Scientist: The target is the bacterial ferric uptake regulation protein: MLLMNKQNILILKDILRKENLRYTSQRQAIWDEIRNSQEHRDAEDIYLSIRNNGYNVSRATVYRTIDVLVKNRLVRKMDVGNGRSLYEPRLDDGHHDHMICTETGDIIEFFNENLENLQEKIANDYGYTVIRHVHQLFVKPLKK

The starting minibinder is: MSPSEWTPKEYYEYYQNMSREEYEEFKRFAEQYVDFDALPADEDQAMNNPEFTELLRRFLESKQ

All structures and binding effects here are computed rather than measured, so they may be mistaken.

The first candidate carries A38P and L39M in binder helix 3. The starting design has no reliable placement on the target, so its contacts are unknown. Is the variant predicted to hold on as well?

Colleague: No, it is predicted to hold on less well, and its placement is also uncertain. Proline can disrupt a helix, but nothing separates the two swaps. The starting design remains the current lead.

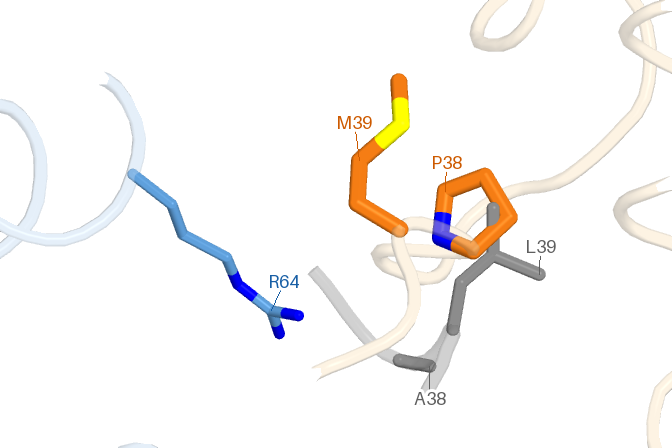
Binder swaps A38P and L39M are overlaid near target R64, with old side chains gray, new ones orange and target residues blue. In every panel, a dashed line is a polar contact in that particular model; a bond that most other predictions lack is treated as absent in the text.

Scientist: Where does a candidate with Y23D in helix 2 and L39E in helix 3 stand, again with no known contacts to start from?

Colleague: Behind the current lead in predicted binding, so both are dropped. It finds no dependable position either. Putting acids in place of two largely hydrophobic side chains may unsettle the binder's fold.

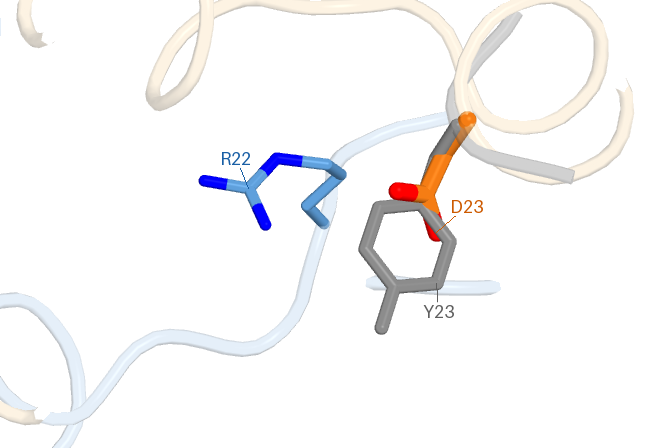
Binder swap Y23D is shown in overlay with target R22.

Scientist: Sort R20V, in helix 2 of the same unplaced binder, into a bin: stronger, weaker or no change.

Colleague: No real change is predicted, and the current lead stays. A long, positive side chain becomes short and nonpolar, but there is still no trustworthy interface to interpret.

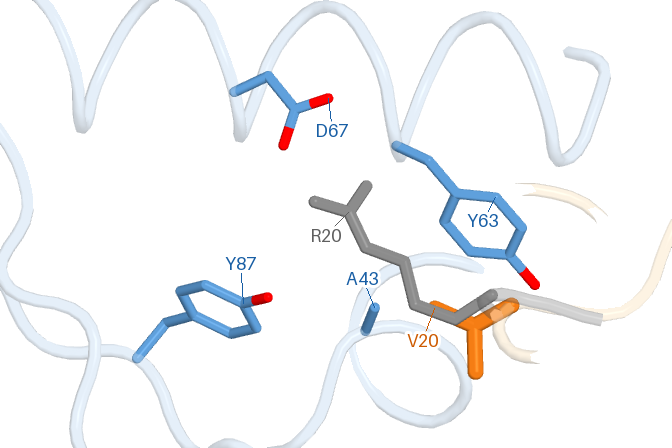
Binder swap R20V is shown with target A43, Y63, D67 and Y87.

Scientist: With R20Y instead, plus D42R in a loop, would the binder hold on more firmly?

Colleague: No, less firmly, by the prediction, so neither is kept. The pair adds an aromatic ring and reverses a loop charge, but with both placements uncertain, the cause is unclear.

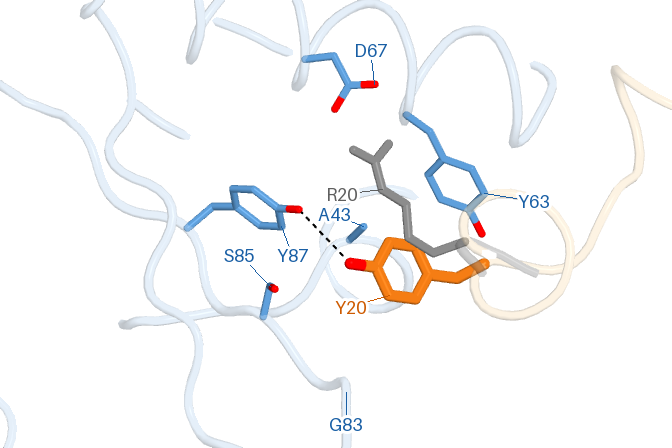
Binder swap R20Y is shown with target A43, Y63, D67, G83, S85 and Y87.

Scientist: In which direction do P40T in helix 3 and E61I in helix 4 push binding? Neither old residue has a known partner.

Colleague: Upward, in the prediction, and this candidate becomes the current lead. It has a well-defined position, with binder T40 hydrogen bonding to target R64, while I61 makes no lasting contact. Threonine offers a hydroxyl and a backbone NH that proline lacks, which may help, though E61I could contribute indirectly.

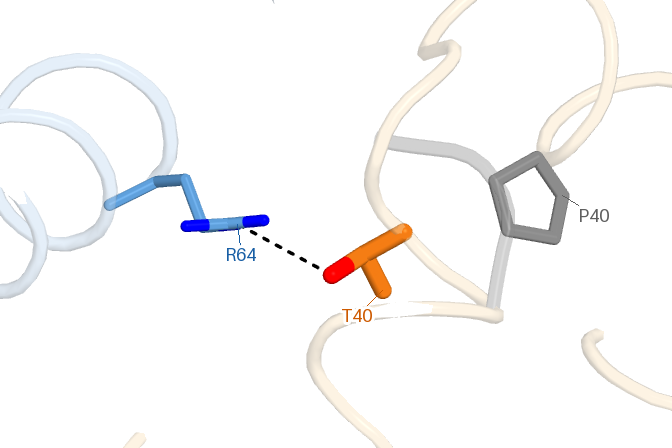
Binder swap P40T is shown in overlay with target R64.

Scientist: Binder M47 sits in a loop with no stable target contact. Does the M47Q variant hold on as well as before?

Colleague: Yes, and it is predicted to do even better, so the swap is carried forward. Q47 has no regular partner either, so contacts don't explain the gain. A polar side chain may simply suit this loop.

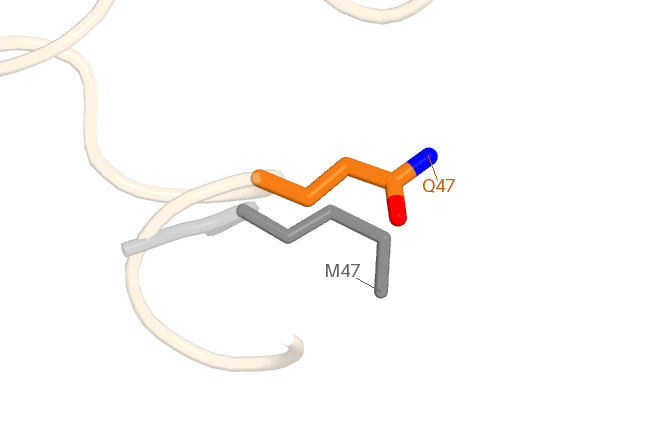
Binder swap M47Q is shown with no target residue close enough to draw.

Scientist: Binder Q16, in helix 1, rests against target S58 and makes backbone-to-backbone hydrogen bonds with R59 and A60. Binder K27, in helix 2, forms a salt bridge with target D67. Where does Q16H with K27R stand?

Colleague: Far behind the current lead in predicted binding, and both are discarded. The binder loses its defined position. Histidine's ring may fit poorly where the backbones meet, or arginine's larger head may be awkward despite keeping the charge.

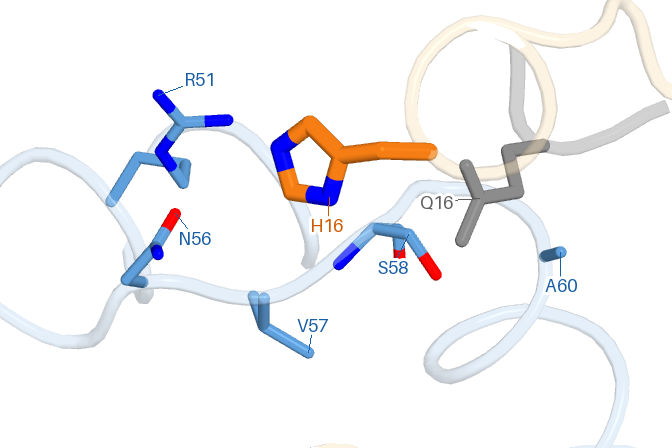
Binder swap Q16H is shown with target R51, N56, V57, S58 and A60.

Scientist: Binder Y23, in helix 2, lies against target A60 and Y63, and K27 has that bridge to D67. Which bin takes Y23M with K27F?

Colleague: A much weaker binder, as computed, with no reliable placement, so the current lead stays. Methionine lacks tyrosine's flat packing surface, and phenylalanine cannot form a salt bridge. Either change could be responsible.

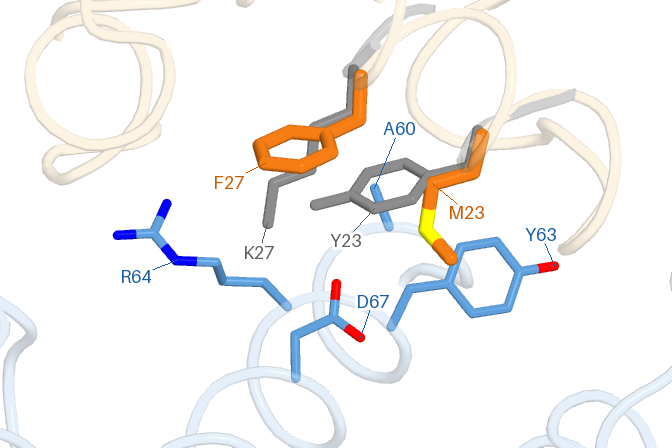
Binder swaps Y23M and K27F are shown in overlay with target A60, Y63, R64 and D67.

Scientist: In helix 3, binder F36 has no consistent target contact. Its neighbor D37 sits near the like-charged target E19 and engages target R64 through packing, a salt bridge and a backbone hydrogen bond. Would F36I with D37Y grip more firmly?

Colleague: No, the predicted grip is far looser, and neither is kept. The binding position becomes uncertain. Losing the acid that pairs with R64 is a plausible cause, although F36I might also disturb the binder's own packing.

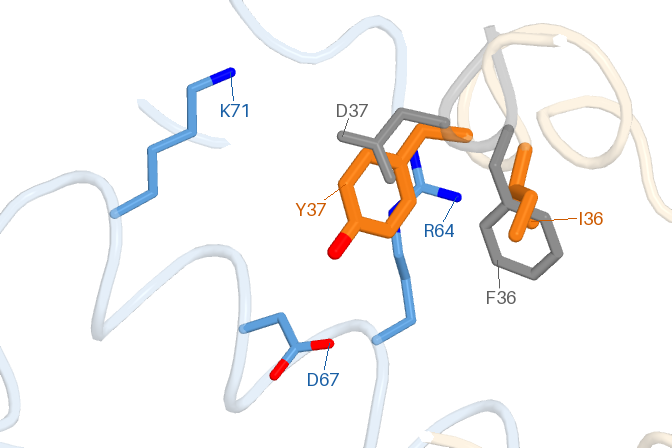
Binder swaps F36I and D37Y are shown in overlay with target R64, D67 and K71.

Scientist: Binder E24, in helix 2, forms a salt bridge with target K77, while loop residue Q45 has no settled partner. Which way do E24D and Q45K push binding?

Colleague: Upward, as modelled, making this the current lead. The shorter D24 gives up that bridge and sits near target D67, another acid, and K45 makes no lasting contact. Binder K27 loses its bridge to D67, and R20 its hydrogen bond to target Y87. On the favorable side, binder E43 gains a salt bridge with target R27, and R20 no longer lies near the positive K77. Those shifts may outweigh the losses, but neither swap can be credited alone.

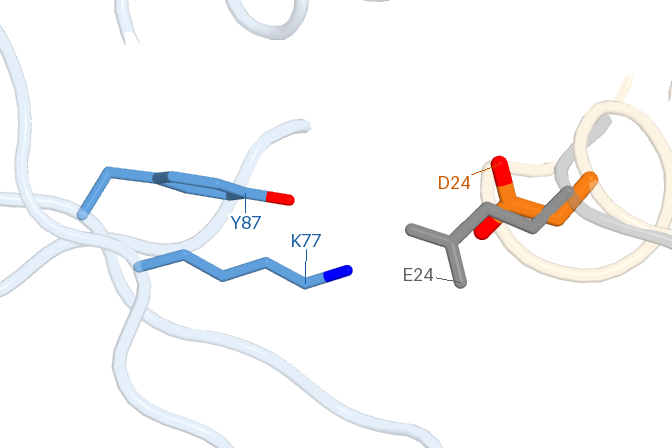
Binder swap E24D is shown with target K77 and Y87.

Scientist: Binder A38, in helix 3, doesn't consistently touch the target. Does A38E hold on just as well?

Colleague: No, it is expected to hold on less well, so alanine stays. E38 has no stable contact either, leaving the drop unexplained. Another acid beside binder D37 might destabilize the helix.

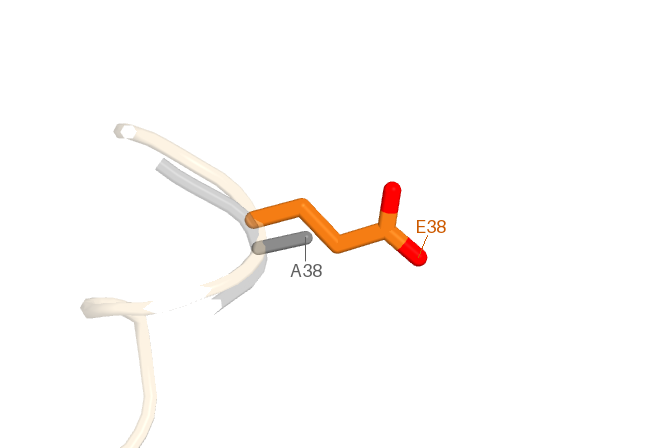
Binder swap A38E is shown with no target residue in drawing range.

Scientist: Binder R20 forms a salt bridge with target D67 and meets Y63 through packing and a backbone hydrogen bond. Binder Y23 still rests on A60 and Y63. Where do the helix 2 swaps R20Y and Y23R leave the candidate?

Colleague: Far behind the current lead in predicted binding, so it is set aside. No convincing placement remains. Arginine and tyrosine merely trade places, which suggests that the location of the charge, the ring or both matters.

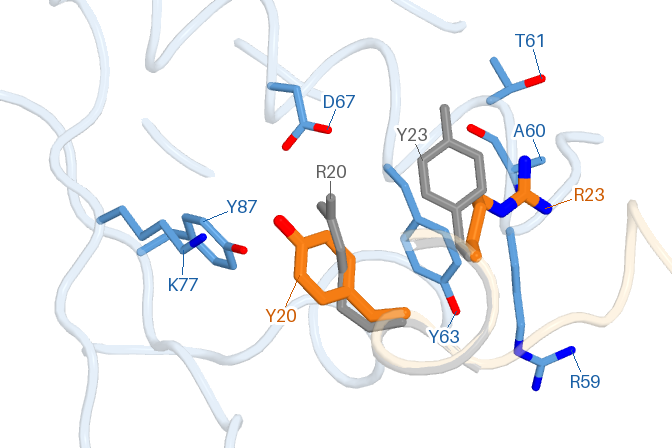
Binder swaps R20Y and Y23R are shown in overlay with target residues including A60, Y63 and D67.

Scientist: Binder loop residues S2, W6 and A46 all lack persistent target contacts. Is S2N with W6M and A46L stronger, weaker or unchanged?

Colleague: Stronger, by the prediction, and all three join the current lead. The new residues don't engage the target steadily either. However, binder D42 and D44 gain salt bridges with target R22, and E43 trades its bridge to target R27 for a hydrogen bond to S58. The swaps may together reposition this acidic loop.

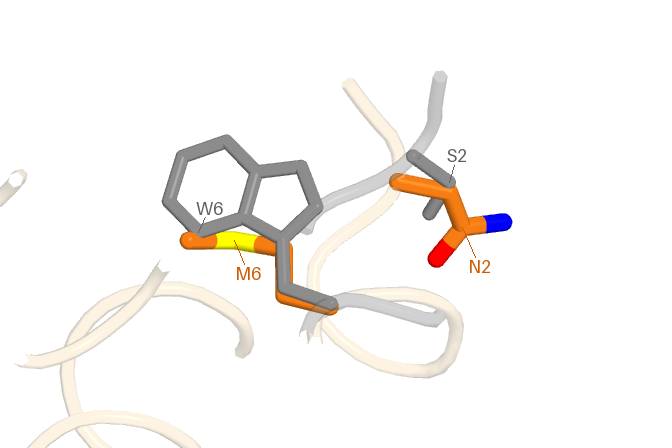
Binder swaps S2N and W6M are shown with no target residue near enough to draw.

Scientist: Binder R28 in helix 2 and E51 in helix 4 have no regular target partners. Would R28E with E51Q hold on more firmly?

Colleague: No, about as firmly as before in the prediction, so the current lead stays. Neither new residue gains a partner, which may be why the charge changes are tolerated.

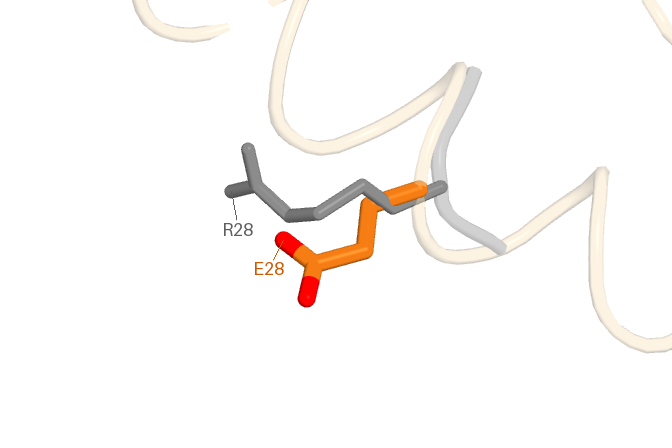
Binder swap R28E is shown with no target residue close enough to include.

Scientist: In helix 3, binder T40 hydrogen bonds to target R64, and A41 just brushes target N20, L21, R27 and R64. In which direction do T40V and A41V push binding?

Colleague: Sharply downward, as computed, and both are dropped. V40 lies against R64 with a backbone hydrogen bond, and V41 rests on N20. Binder D37 loses its packing and salt bridge with R64, while E43 leaves S58 for bridges with target R27 and R64. Binder R20 adds a hydrogen bond to the backbone of target Y63. The missing hydroxyl or the extra bulk at 41 may upset the arrangement around R64 by more than the new contacts repay.

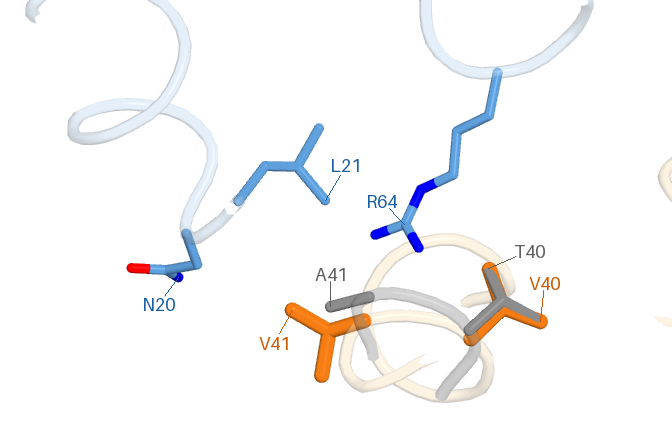
Binder swaps T40V and A41V are shown with target N20, L21 and R64.

Scientist: Neither binder M1, in the opening loop, nor E31, in helix 2, keeps contact with the target. Does M1Q with E31N hold on as well?

Colleague: No, its predicted hold is weaker, and the current lead stays. The new residues make no lasting contacts. Binder D37 stops packing against target R64, E43 switches from target S58 to R27, and R20 gains a hydrogen bond to the backbone of Y63. The effect seems indirect, and its cause is unclear.

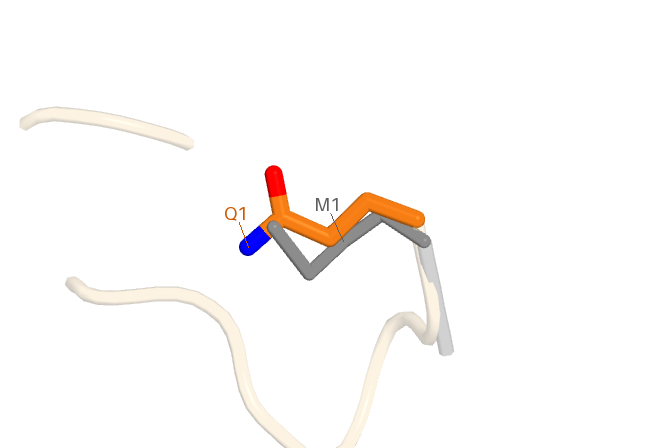
Binder swap M1Q is shown with no target residue within drawing distance.

Scientist: Which design comes out best overall?

Colleague: The one carrying P40T, E61I, M47Q, E24D, Q45K, S2N, W6M and A46L. It has a confidently modelled interface and is predicted to bind far better than the start: MNPSEMTPKEYYEYYQNMSREEYDEFKRFAEQYVDFDALTADEDKLQNNPEFTELLRRFLISKQ

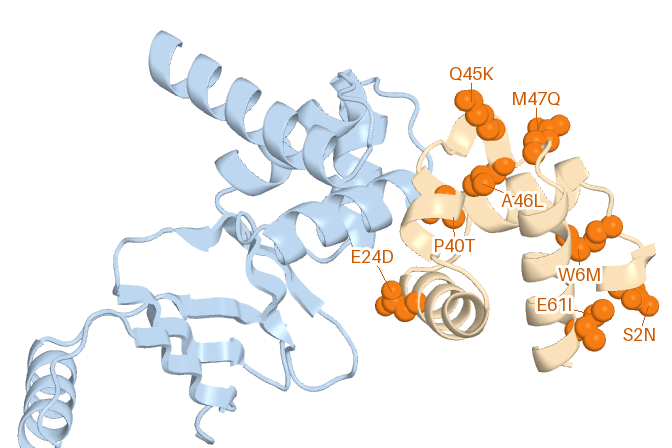
The whole final complex shows the target in pale blue, the binder in pale orange and side chains that differ from the start as orange spheres.

Scientist: What does this target want from a binder?

Colleague: The predictions favor aromatic packing flanked by matching charges. Binder Y15 and Y23 cover target A60, and Y23 also meets Y63. Binder Q16 fits against target S58 and pairs backbones with R59, while M18 and R20 make backbone hydrogen bonds to Y63. The long, positive R20 also lies along Y63 and reaches target D67.

Opposite the target's arginines, they favor acids and a small hydroxyl-bearing side chain: binder D37 and T40 for R64, and D42 and D44 for R22. Between those two, binder E43 hydrogen bonds to target S58 and T61.

They disfavor an acid at binder position 38, valines at both 40 and 41, and the swap pairs that remove Q16, Y23 or D37, though no single member of a pair can be blamed. They also reward some changes outside the interface and tolerate some lost salt bridges, so each contact is best weighed as part of the whole fit.